# Substitutions in a minibinder against a UPF0303 protein

The target is the UPF0303 protein from Tremellomycetes.

Target sequence: MSLGTLPKVTAYAVTDADSPAIRDLAAQQESAARFSTFSADAAWEVGSAIRAAFLERRVGDQGVIISIELFTGHRLFSAVVGAPPVVGPDNWAWAAAKLNVVRRFGVSSLRKGREFAAQGRTPEAKGLHFPEYACHGGGFPIYLANNDSGPIGAIVVSGLPQLDDHQLIVDALASLPHLLAK

Starting minibinder: RRIDLADYLNDNEYQYLSRAFAASPEGRAYRAATDDLDLGTDPAFIEFTQTSFDHERIRAKVERAVQ

Predicted starting complex, target first:
Amino acid sequence: MSLGTLPKVTAYAVTDADSPAIRDLAAQQESAARFSTFSADAAWEVGSAIRAAFLERRVGDQGVIISIELFTGHRLFSAVVGAPPVVGPDNWAWAAAKLNVVRRFGVSSLRKGREFAAQGRTPEAKGLHFPEYACHGGGFPIYLANNDSGPIGAIVVSGLPQLDDHQLIVDALASLPHLLAK
Amino acid sequence: RRIDLADYLNDNEYQYLSRAFAASPEGRAYRAATDDLDLGTDPAFIEFTQTSFDHERIRAKVERAVQ
């Protein structure tokens, strides 16, 4: 199944927040977005594609930060688009919190948040508090296709409403099919 | 229909609103009444934004979201 043939999570923005629709679509996107290999060069391509896609769709003074990091703490890409107060140091706290959700649960931060919503629960009730965790869209797992033991890192965007942060990553990956496994 | 404000606010707007709610009488009363704080979709959080929270841009976004 090709990532580019899946619907966008932004197409479901008007659905009930406790609907499983976005949870299930995010799961499909994650399954279709497994990497054949992952390197610093791949991180550059992904981060650059995210930045380019954002600049193409940017409205007004919108901004984002982009972070690609392996769970070992190895930072492979960092970028800022925009200026305070729209983007600033707090976005990096959000990025770390979204990465921690991906690291702990092995799924996108949007998928995890919508999983809680579908169950009628909150992250806070399960001990998942900001700034350590943010079950908000914009954290996306880096899976290798030949590795069934979990993601090796995360691609993170912070600065837009959560569905747009998440979908920006997915759109960038869909434009880079040569990086993805079949 | 159940609304998740994170779908309509960016991370910094959401954080600003969440801090204001937590510091308000409404937010303190909510937390005293429940251990299970469902902040982004909670009717009390949304109502606080619509009635007590004085931030024109964020309120406008929330009002459009609840339509």

All structures and changes in binding described here are computed predictions, and none has been checked by experiment.

1. Y14R/D36Q is predicted to perform about as well as its parent, the starting design, which is kept. In the binder's first helix, Y14 lies against target W94 and H136; arginine gives up W94 but hydrogen-bonds to H136. Binder Q36 loses the aspartate's hold on target T122 and A125 and only grazes E124. New contacts elsewhere, including a salt bridge from binder D4 to target R114, may offset these losses.

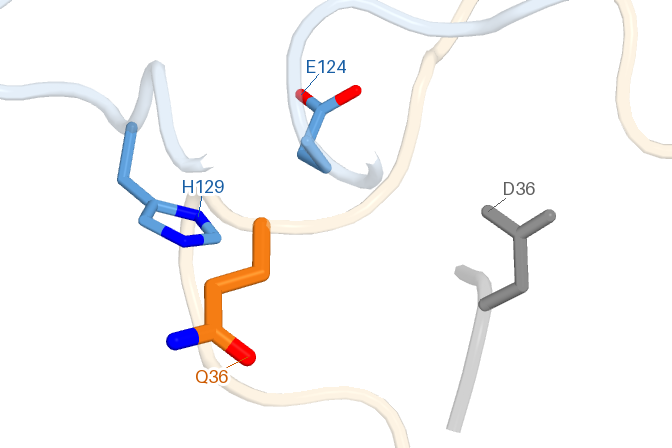
D36Q near target E124 and H129, with the old binder laid onto the new pose (old side chain gray, new one orange, target residues blue). Each close-up shows one of several predicted models, with close polar atoms joined by dashes; the description keeps to bonds found in a majority of the models.

2. The R2E/N12P mutant is predicted to engage the target far less strongly than the parent. Binder R2 makes backbone hydrogen bonds with target D16 and A17 and rests on D18, while binder N12 bonds to target V86 and N91. The mutant cannot be placed reliably, so any cause is inferred: glutamate may repel the aspartates, and proline removes a hydrogen-bonding amide and may distort the helix.

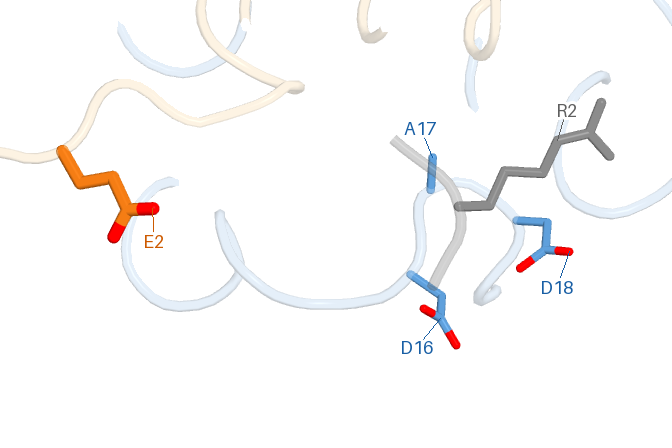
R2E beside target D16, A17 and D18, with the mutant laid onto the parent's pose.

3. Computed binding after L9H/N10D is far worse than the parent's. In the binder's opening loop, L9 only brushes target L160, P161 and Q162, and binder N10 sits against L160. No dependable complex emerges. One possibility is that another carboxylate is unwelcome beside binder D11, which is already close to target D165.

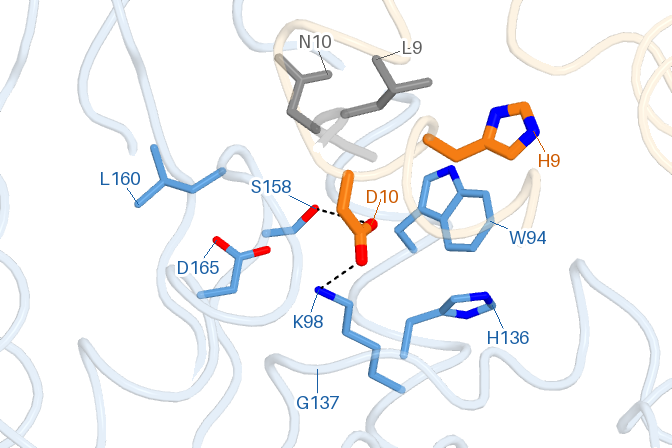
L9H/N10D with target residues including W94, K98, L160 and D165.

4. The binder with R2L/D4E/D7E/D38Y is a far weaker predicted hit than the parent. Binder D4 and D7 normally hydrogen-bond to target Q162, with D7 also pairing with target R114. Binder R2 lies along target D16 to D18, and binder D38 against target T122. The longer glutamates may misplace their charges, but the mutant's binding mode is uncertain and no single substitution can be blamed.

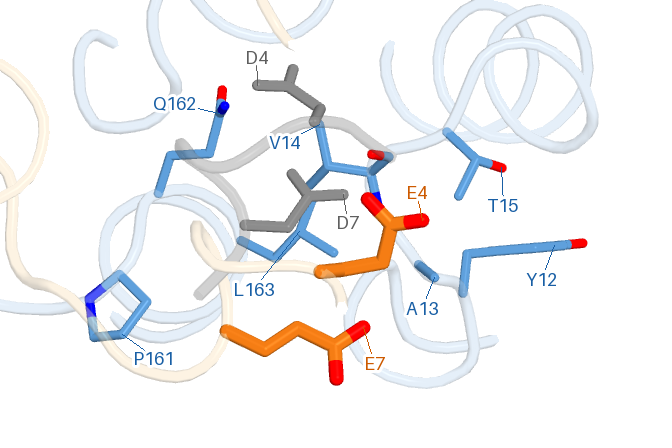
D4E/D7E with target residues including A13, V14, Q162 and L163.

5. The N10T/Q15L/L39E/Q50L mutant is expected to associate more readily than the parent, and replaces it. Binder T10 keeps the contact with target L160 and adds G159. In the first helix, L15 gives up glutamine's hydrogen bond to target W94 but lies against W94, F130 and D90, plausibly a good exchange on a largely aromatic surface. Binder R19 also gains a salt bridge to target D90. Binder positions 39 and 50 make no lasting contact before or after, so T10 and L15 are the likelier contributors, though neither is isolated.

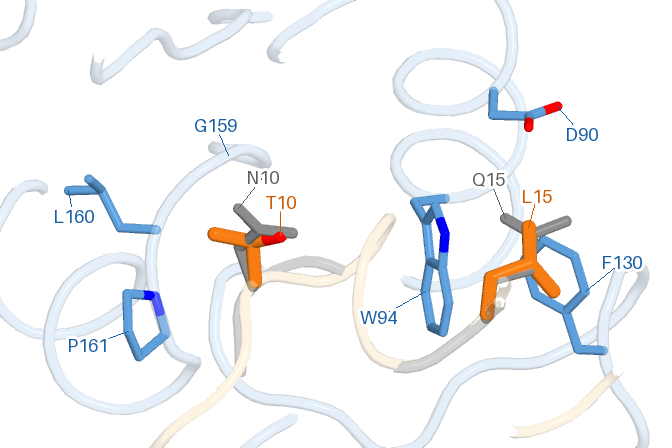
N10T/Q15L with target D90, W94, F130 and G159 to P161.

6. D7H performs much like the parent in the prediction and is not kept. Histidine in the binder's opening loop loses the salt bridge to target R114, but retains the hydrogen bond to Q162 and nestles among A13, R114 and L163. Binder D4 switches from target Q162 to R114, which suggests that a neighbour can take over the charge pairing.

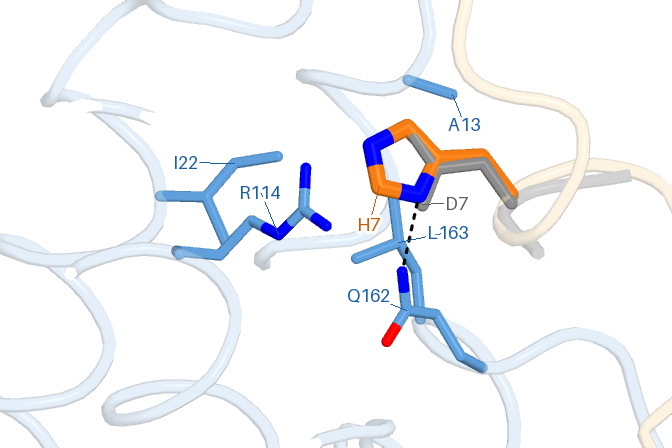
D7H among target A13, I22, R114, Q162 and L163.

7. The L37I mutant is modelled as engaging the target about as strongly as the parent, which stays. Leucine in this binder loop skims target T122, and isoleucine skims T122 and E124. With so little contact, moving the side chain's branch point probably matters little.

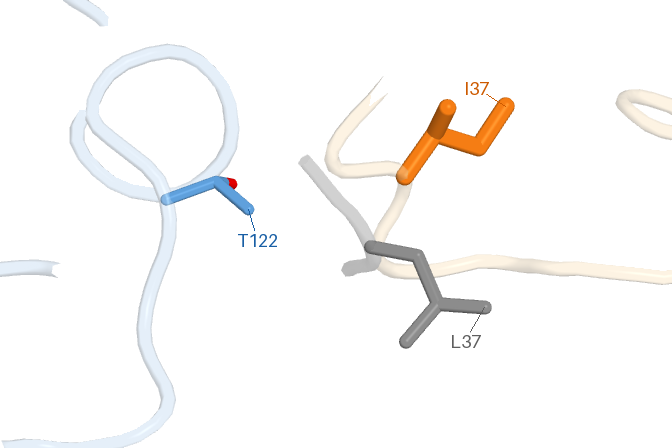
L37I beside target T122.

8. Predicted binding after D38N is on par with the parent's, so the substitution is left behind. Either side chain in this binder loop rests on target T122, suggesting that the negative charge is dispensable. A new salt bridge between binder R2 and target D18 brings no evident net gain.

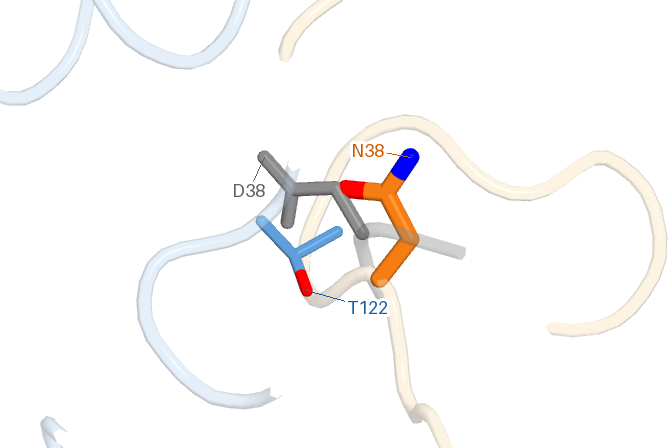
D38N beside target T122.

9. With L9K/D36L, the binder is a much weaker computed hit than the parent. Both loop residues make only glancing contact beforehand, binder L9 with target L160 to Q162 and binder D36 with target T122, and the mutant has no trustworthy placement. The contacts do not explain the loss. L9 is also replaced in mutant 3, so it may help shape the binder's loop.

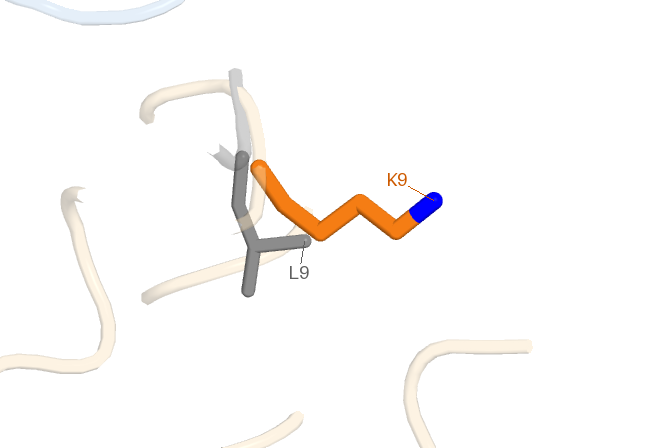
L9K, with no target residue close enough to be drawn.

10. The Y14W mutant is predicted to associate more readily than the parent and is carried forward. Tryptophan meets the same target residues as tyrosine, W94 and H136, and its larger ring presumably covers them better. Binder N12 gains a hydrogen bond to target W94 and the binder's L37 backbone gains one to target T122, while binder D11 loses its backbone bond to W94 and binder L15 leaves target D90. As the only substitution, Y14W earns the credit.

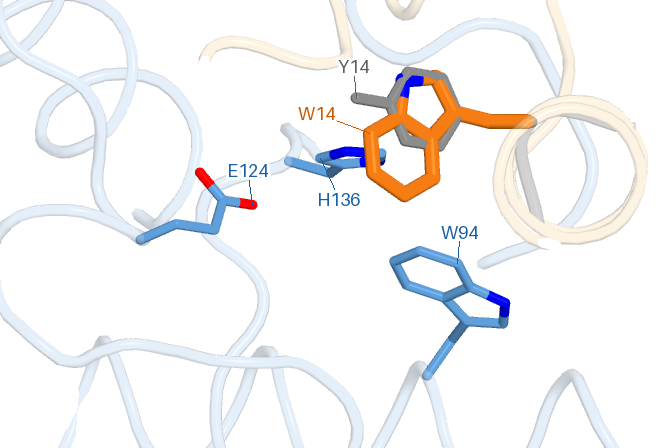
Y14W with target W94, E124 and H136.

11. R1L/N12E is predicted to underperform the parent. At the binder's N terminus, leucine touches target T15 and D16 but loses arginine's hydrogen bond to the target V14 backbone. Binder E12 keeps the bond to target W94, loses the one to N91 and sets its carboxylate against D90. That repulsion is a plausible cause, although R1L may contribute.

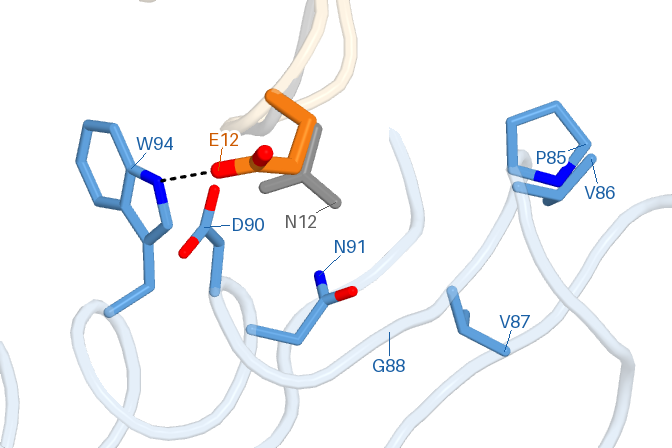
N12E with target P85 to G88, D90, N91 and W94.

12. The D11K/R19Y mutant is expected to engage the target far less strongly than the parent. Binder D11 pairs with target K98, hydrogen-bonds to H136 and S158 and lies against W94, while binder R19 pairs with target D90. There is no reliable model of the new complex, but neither salt bridge could survive. Lysine would probably be repelled by K98, even with target D165 nearby.

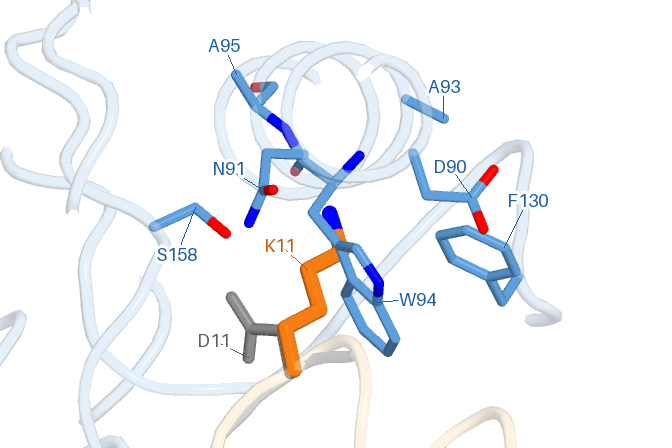
D11K with target residues including N91, W94 and S158, the mutant laid onto the parent's pose.

13. Modelled binding after W14Q is worse than the parent's. Glutamine loses the packing against target W94 and hardly reaches H136, and binder L37 loses its backbone bond to target T122. This supports the value of a broad ring at binder position 14. Arginine also gives up W94 in mutant 1 without net cost, but there the comparison is with tyrosine, and a bond to H136 may compensate.

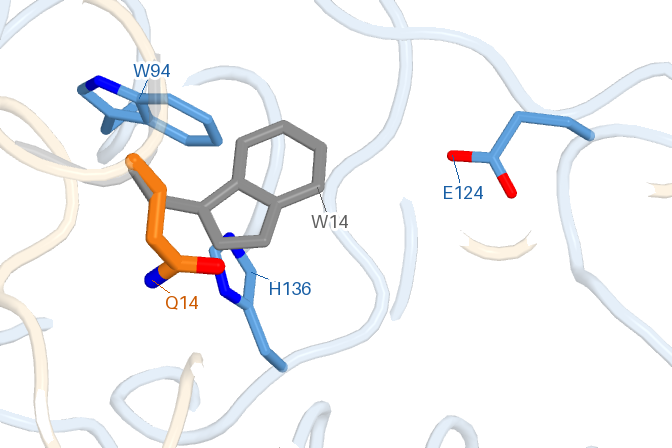
W14Q with target W94, E124 and H136.

14. The binder carrying R1Y/I3K/R19N/L37Y is a weaker predicted hit than the parent. Binder Y1 lets go of target V14 and D16, and binder N19 loses the salt bridge to target D90. Binder position 3 remains marginal, and Y37 preserves the backbone bond to target T122. The lost arginines are the likeliest explanation, though their effects cannot be separated.

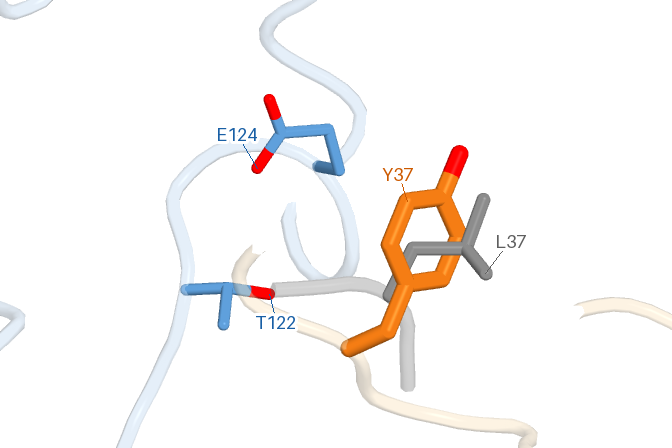
L37Y beside target T122 and E124.

15. The D38S/R64E mutant is computed to associate more readily than the parent, and both substitutions are kept. Where binder D38 rests on target T122, the smaller serine lightly brushes G120 to T122 and A125, and neighbouring binder L37 now settles against target E124. Position 64, in the binder's fourth helix, has no persistent contact either way. A better-seated loop or the altered overall charge could be responsible.

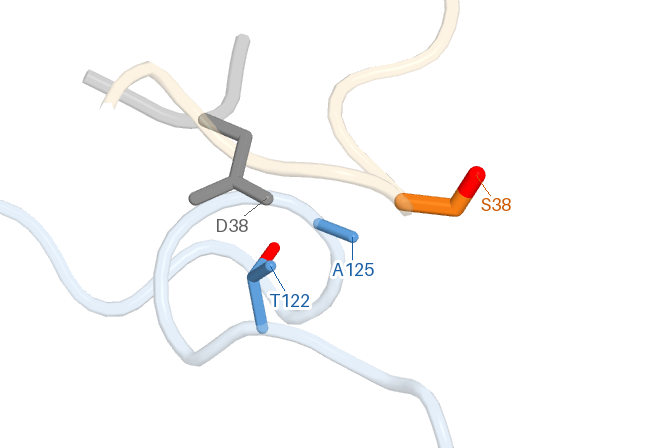
D38S near target T122 and A125, with the old binder laid onto the new pose.

16. Y8M/N12L/L15Q/R19L is predicted to underperform the parent by a wide margin. Binder L12 touches target V87, D90 and N91 but cannot make asparagine's hydrogen bonds to N91 and W94. Binder L19 forfeits the salt bridge to D90, and position 8 stays peripheral. Binder R2 also loses its backbone bonds to target D16 and A17. Binder Q15 does hydrogen-bond to target D90 and W94, apparently too little to repay the losses.

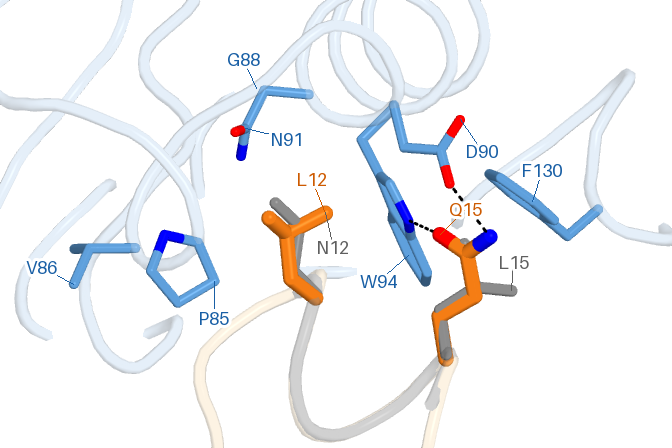
N12L/L15Q with target residues including D90, N91, W94 and F130.

The best design overall is mutant 15, which carries N10T/Y14W/Q15L/D38S/L39E/Q50L/R64E. It is predicted to bind far better than the starting design, and its interface is modelled with confidence.

Final sequence: RRIDLADYLTDNEWLYLSRAFAASPEGRAYRAATDDLSEGTDPAFIEFTLTSFDHERIRAKVEEAVQ

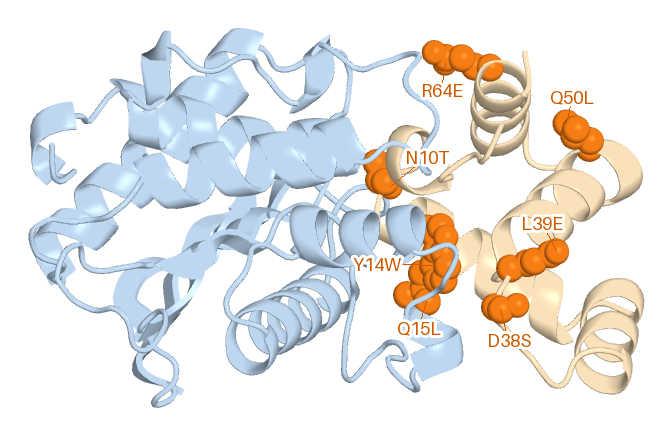
The final complex, with the target pale blue, the binder pale orange and the side chains that differ from the start as orange spheres.

The predictions favor a first helix that covers target W94 and its neighbours H136 and F130, using tryptophan at binder position 14 and, less certainly, leucine at 15. Around these they favor matched polar groups: binder D11 for target K98, H136 and S158, a neutral amide at binder 12 for target N91 and W94, and binder R19 for target D90.

In the opening loop, the favored arrangement has binder R2 along target D16 to D18, binder T10 on target G159 and L160, and aspartates at binder 4 and 7 facing target R114 and Q162, although histidine is tolerated at 7. Binder positions 37 and 38 accept conservative changes near target T122, and binder R57 adds a salt bridge to target D61.

The clearest thing to avoid is trading binder W14 for glutamine. On the evidence of combined substitutions only, the predictions also disfavor reversing the charge at binder position 2 or 11, lengthening the acids at 4 and 7, and replacing R1, L9, N12 or R19.